How can a small helical protein grip a site built largely from loops, where backbone groups that need hydrogen bonds lie beside greasy side chains? That was the problem posed by this cutinase from Puccinia, and the starting point was a 69-residue minibinder. All structures and binding effects here came from a computer model, and none was measured.

Target sequence: MVFFSFKKVILLASLAATNVRDGIAENVCRSTSKCPSYYMIGARGTGEGPNGSLAYTTLYQKVLSAVPGGAKEELDYSTIVEYSTTVKQGAQTEARFIIETLAKCPQTLFVLLGYSKGAMVQTQALNMKEIPRNRIAAVVLFGNPYFRAGLPQNKCGGNTGMGNVSRSGVRMPSELSDRVYDCCAPRDKVCQSIAHGSNQPHGSYPGRHEDNATQFVIQKLRARLFRPAVVANHPQHP

Starting binder: MDFKEYLKKQKKLLKEIFLEYGGSEEEFEKLMDLINHDLPKGREYIKEVFGEGSEEAKEVDDLVDDLVQ

Each step edited the binder and was compared with the parent sequence, meaning the best design up to that point.

The first step was Asp38Asn, in a binder loop where the aspartate made a backbone-to-backbone hydrogen bond with the target's Gly47. Predicted binding was sharply reduced, and the model could not place the variant reliably. A backbone bond does not explain this, although the carboxylate may have helped shape the loop.

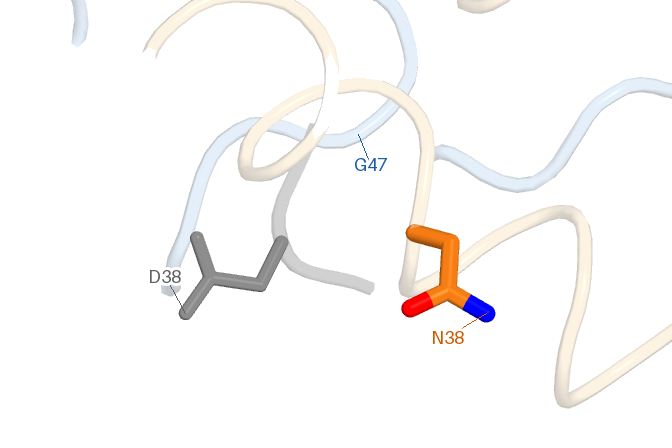
Asp38Asn overlaid on the parent's pose near target Gly47, with the old side chain gray, the new one orange and target residues blue. In every panel, a dashed line is a polar contact in that particular model; a bond that most other predictions lack is treated as absent in the text.

Lys11Leu, in helix 1, replaced a lysine that lay against the target's Val81 and hydrogen-bonded to its backbone. This edit was expected to help, and it was carried forward. The leucine made no consistent target contact at this stage, but the binder's Ile35 now met Val81. A nonpolar residue may have let the helices settle better around that valine.

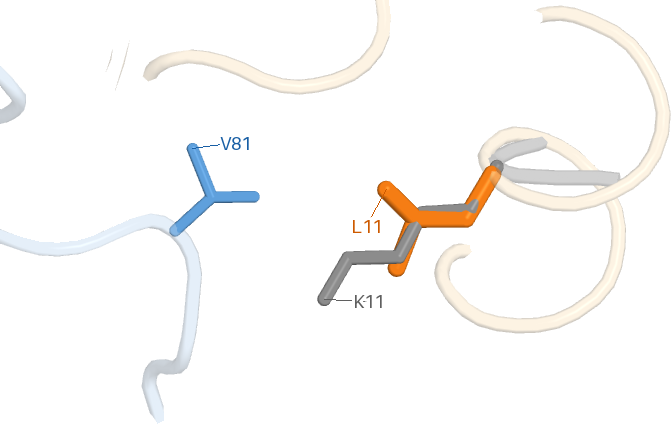
Lys11Leu beside target Val81.

Met1Leu, Leu7Val and Ile35Lys came together. Met1 had no lasting contact, Leu7 rested on the target's Val81 and Tyr83, and Ile35 touched Val81. The variant ranked far lower and had no dependable binding mode. A charge beside Val81 was a plausible cause, but the three edits could not be separated.

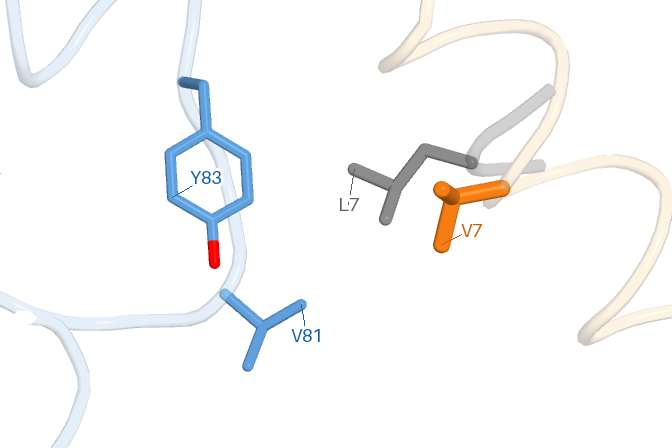
Leu7Val overlaid on the parent's pose, with target Val81 and Tyr83.

Asn36Trp changed a helix 2 residue that leaned on the target's Ile80 and hydrogen-bonded to the backbone of Val81. The model judged it much less likely to bind and found no convincing arrangement. An indole probably could not reproduce the small amide's bond in the space available.

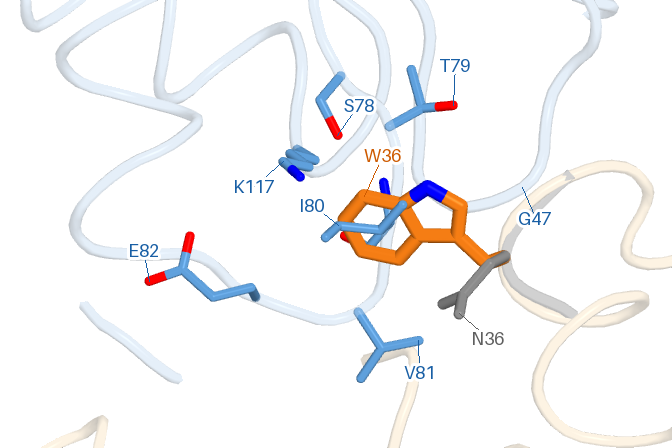
Asn36Trp overlaid on the parent's pose, with target Gly47, Ser78 through Glu82, and Lys117.

Leu7Thr revisited the leucine that contacted the target's Val81 and Tyr83. Predicted binding improved, and the edit joined the parent sequence. Threonine kept only the Tyr83 contact, while the binder's Leu67 moved against Val81, so the shorter side chain may have made room for helix 4. Since valine is similar in size, this also cast some suspicion on the other edits that had accompanied Leu7Val.

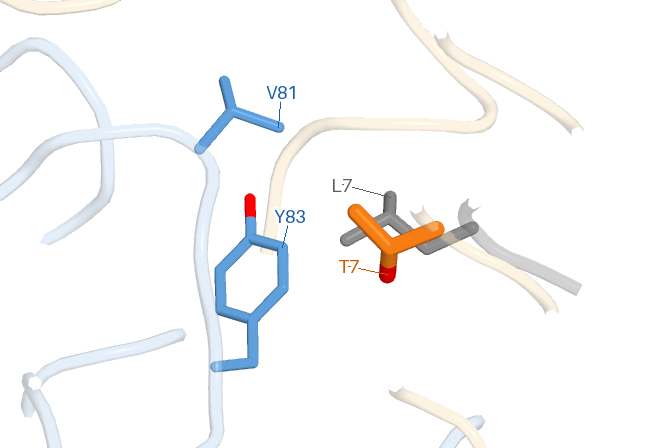
Leu7Thr with target Val81 and Tyr83.

Next came Ile35Tyr, in helix 2, where isoleucine now only grazed the target's Thr46, Gly47 and Val81. It was predicted to weaken binding greatly, leaving the binder's placement uncertain. Such light contacts explained little, but the ring may have disturbed the binder's own packing.

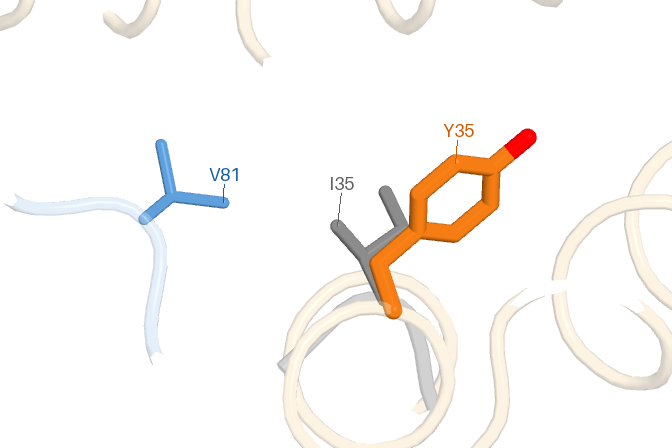
Ile35Tyr overlaid on the parent's pose near target Val81.

Gln69Arg altered the binder's C-terminal residue. The glutamine's backbone was hydrogen-bonded to the target's Thr46, Tyr83, Ser116 and Lys117, while its side chain lay on Tyr83 and bonded to Asn164. Arginine ranked far lower. It nevertheless kept those bonds and added packing against Ser116, Lys117 and Asn164, although the binder's Phe3 lost touch with Asn164. Burying a positive charge in this pocket probably cost more than the extra contacts returned.

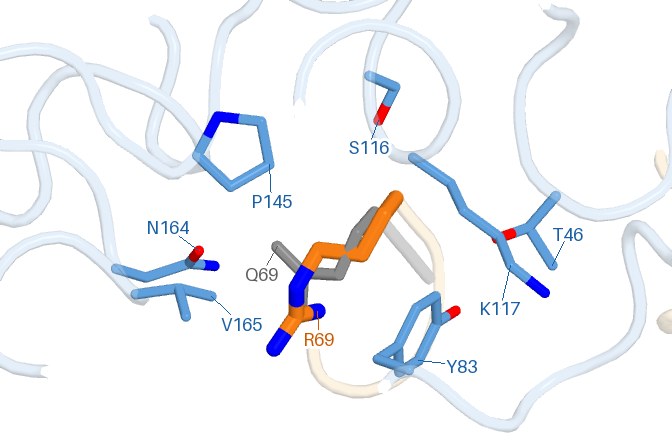
Gln69Arg among target Thr46, Tyr83, Ser116, Lys117, Pro145, Asn164 and Val165.

Asn36Tyr put a different ring in place of the asparagine that met the target's Ile80 and the Val81 backbone. It was expected to hurt badly, and no trustworthy complex emerged. As with tryptophan, the likely trouble was a side chain unable to supply the amide's hydrogen bond in the same geometry.

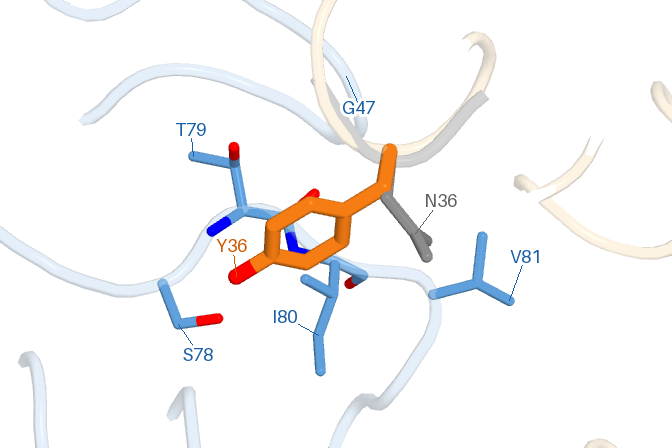
Asn36Tyr overlaid on the parent's pose, with target Gly47 and Ser78 through Val81.

With Gln69Leu, the terminal glutamine that touched the target's Tyr83 and bonded to Asn164 became aliphatic. By the model, this design was more likely to bind, and it became the parent sequence. The backbone bonds survived, the Asn164 bond disappeared, and leucine nestled against Tyr83, Lys117, Pro145 and Val190. The pocket apparently valued nonpolar filling above that polar contact.

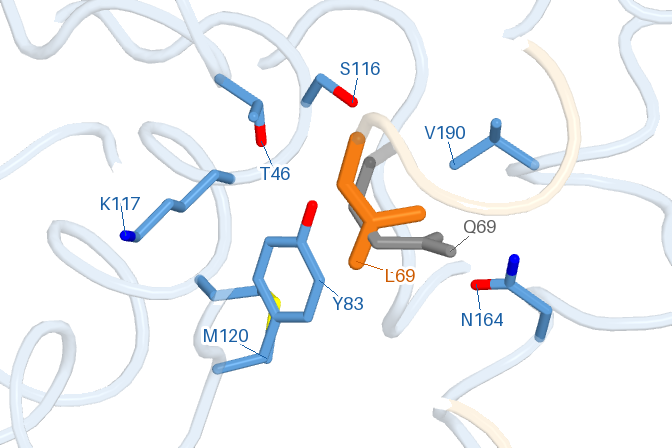
Gln69Leu among target Thr46, Tyr83, Ser116, Lys117, Met120, Asn164 and Val190.

The following step combined Ile35Thr, Leu39Met and Leu67Met. Ile35 skimmed the target, Leu39 in helix 3 lay on the target's Gly47 with a bond between their backbones, and Leu67 touched Val81 while its backbone bonded to Tyr83. Predicted binding fell steeply. Those contacts persisted and Met39 also reached Thr46, but the binder's Leu69 lost its backbone bond to Lys117. The terminus may have been nudged out of position, though no single edit could be blamed.

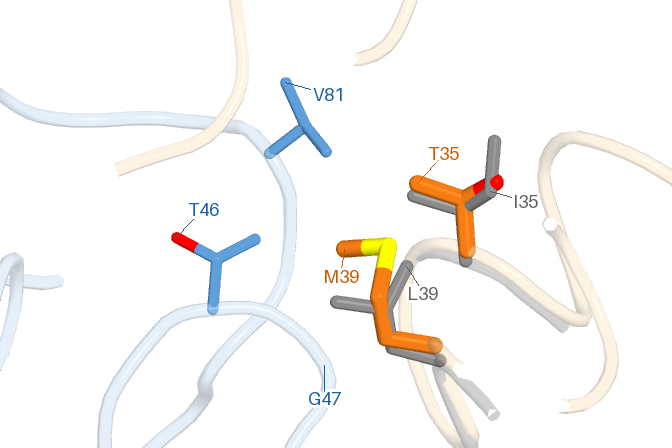
Leu39Met and Ile35Thr with target Thr46, Gly47 and Val81.

Phe3Ile, Leu67Ile and Leu69Met were also made at once. Phe3 had contacted the target's Tyr83, Asn164 and Val165, Leu67 sat on Val81, and Leu69 occupied the pocket. The combination ranked higher, and all three edits were kept. Ile3 retained Tyr83 and Val165, and Ile67 behaved like the leucine. Met69 preserved the backbone bonds and touched Tyr83, Met120, Pro145, Val165 and Val190, giving up packing on Lys117. Its flexible chain may have fitted the pocket better, but the credit belonged to the group.

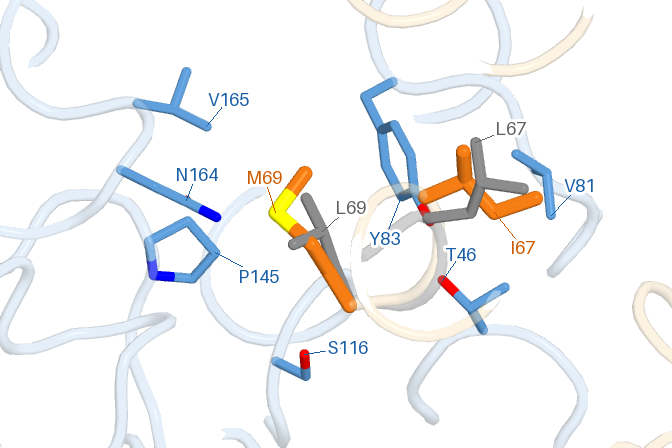
Leu69Met and Leu67Ile with target Thr46, Val81, Tyr83, Ser116, Pro145, Asn164 and Val165.

Asn36Thr tried a small polar substitute for the asparagine that contacted the target's Ile80 and bonded to Val81. This was predicted to weaken binding severely. Threonine still touched Ile80, but the hydrogen bond was gone. Bulk alone therefore seemed insufficient to explain the results here, and the amide's reach to the target backbone was the likelier common factor.

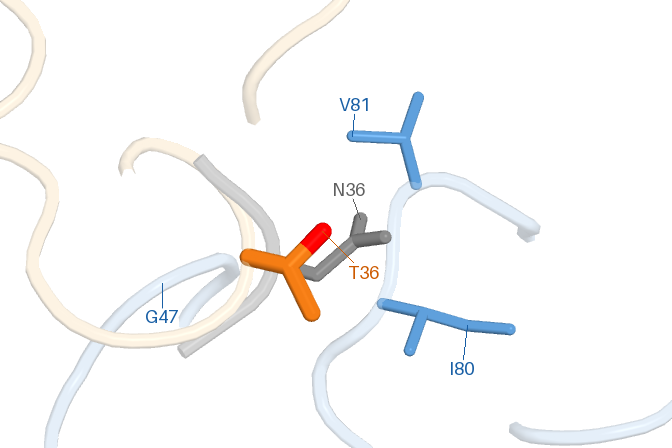
Asn36Thr with target Gly47, Ile80 and Val81.

Arg43Tyr changed a helix 3 residue with no regular target contact. Predicted binding was essentially unchanged, so the parent sequence stayed. Tyrosine merely brushed the target's Asn199, presumably too peripheral a contact to matter.

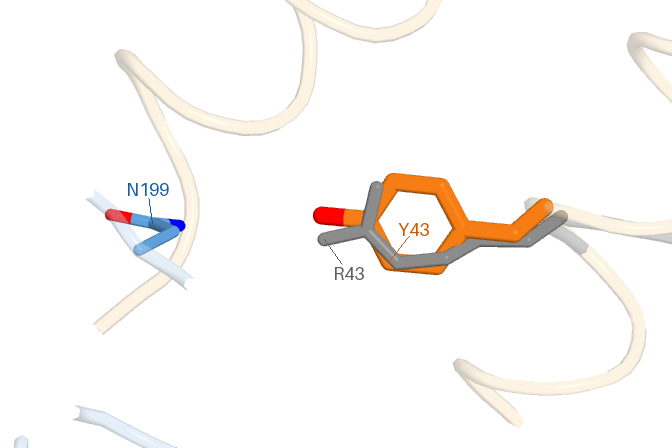
Arg43Tyr near target Asn199.

Met69Asn replaced the methionine lying among the target's Tyr83, Met120, Pro145, Val165 and Val190. The variant was far less likely to bind, according to the model, which could not settle on a pose. A short polar side chain would probably leave those nonpolar surfaces uncovered.

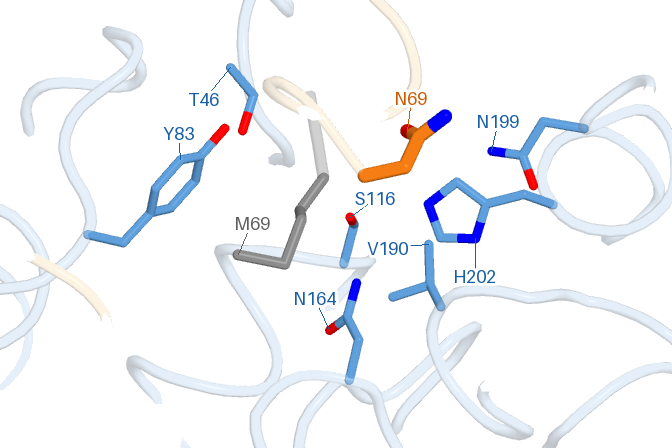
Met69Asn overlaid on the parent's pose, with target Thr46, Tyr83, Ser116, Asn164, Val190, Asn199 and His202.

In helix 4, Ile67Lys exchanged the residue that covered the target's Val81 and bonded through its backbone to Tyr83. It ranked much lower. Lysine lost both interactions and only grazed Tyr83, and the binder's Met69 lost one of its backbone bonds to Thr46. Ile67 thus appeared to help position the terminus as well as cover the valine.

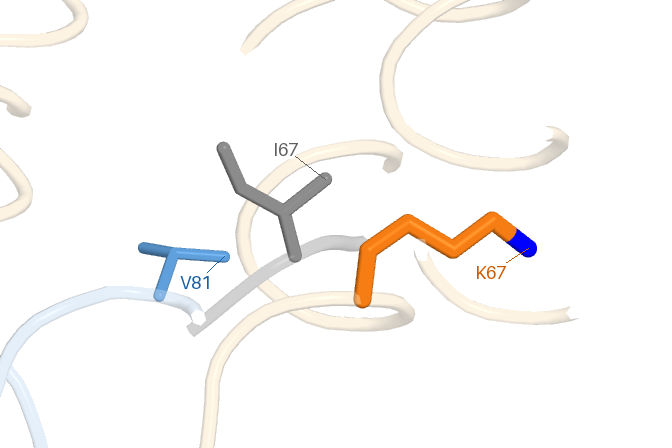
Ile67Lys beside target Val81.

Met69Tyr put an aromatic ring in place of the methionine that reached the target's Met120, Pro145 and Val190. It was expected to hurt, though less than arginine or asparagine had hurt their parents. The backbone bonds held, and tyrosine kept most of the packing but traded Pro145 for Asn164. The rigid, hydroxyl-bearing ring probably matched the pocket less closely.

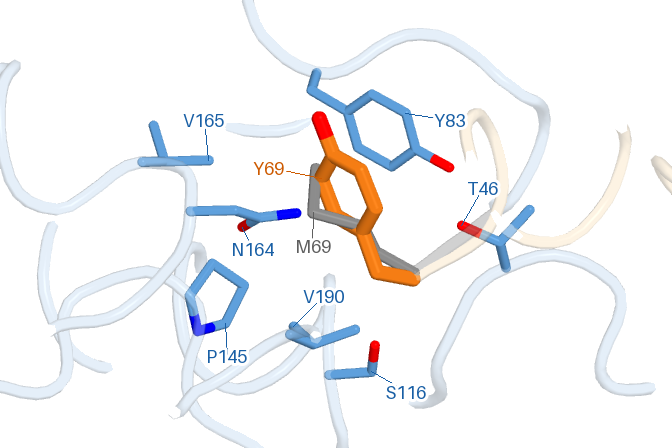
Met69Tyr among target Thr46, Tyr83, Ser116, Pro145, Asn164, Val165 and Val190.

Ile35Tyr was then tried in the updated parent sequence, where isoleucine still made only glancing contact with the target's Thr46, Gly47 and Val81. Once more, predicted binding was greatly reduced. This time a pose was obtained, in which tyrosine touched the same residues lightly and the binder's Ile67 no longer rested on Val81. The ring seemed to do its damage by displacing a neighbour.

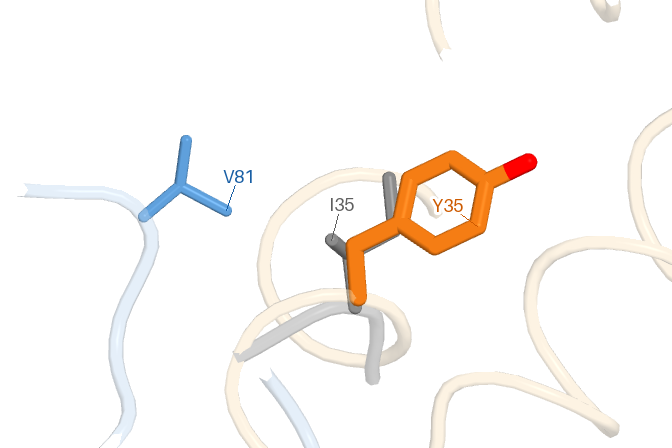
Ile35Tyr beside target Val81.

The best design overall carried Phe3Ile, Leu7Thr, Lys11Leu, Leu67Ile and Gln69Met. It ranked far above the starting binder and had a confidently predicted interface, in which Leu11 now also lay against the target's Val81.

Final binder: MDIKEYTKKQLKLLKEIFLEYGGSEEEFEKLMDLINHDLPKGREYIKEVFGEGSEEAKEVDDLVDDIVM

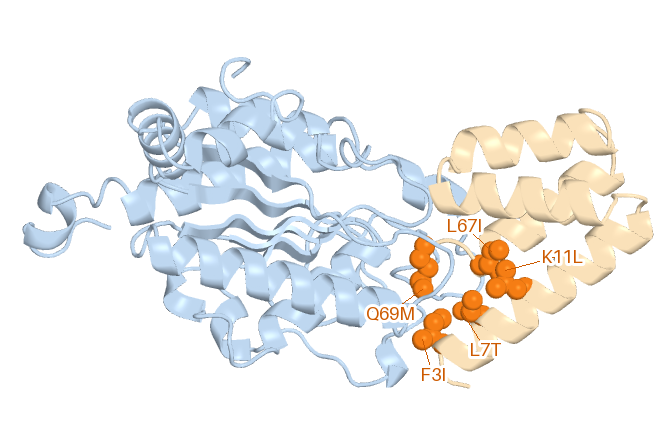
The final complex, with the target pale blue, the binder pale orange and side chains that differ from the start shown as orange spheres.

For this target, the predictions favored a binder C-terminus whose backbone bonded to Thr46, Tyr83, Ser116 and Lys117, with methionine or leucine at position 69 filling the adjoining pocket. They favored aliphatic residues at binder positions 11 and 67 around the target's Val81, threonine over leucine at 7, and a nonpolar residue at 3 against Tyr83 and Val165. The binder's Asn36 was best kept for its bond to the Val81 backbone, as were Asp38 and Leu39 along the target's Gly47, although Leu39 was never changed alone. Isoleucine remained the preferred residue at 35 despite its light contact. The choices to avoid were rings at 35 or 36, threonine at 36, asparagine at 38, lysine at 67, and charged, short polar or aromatic side chains at 69.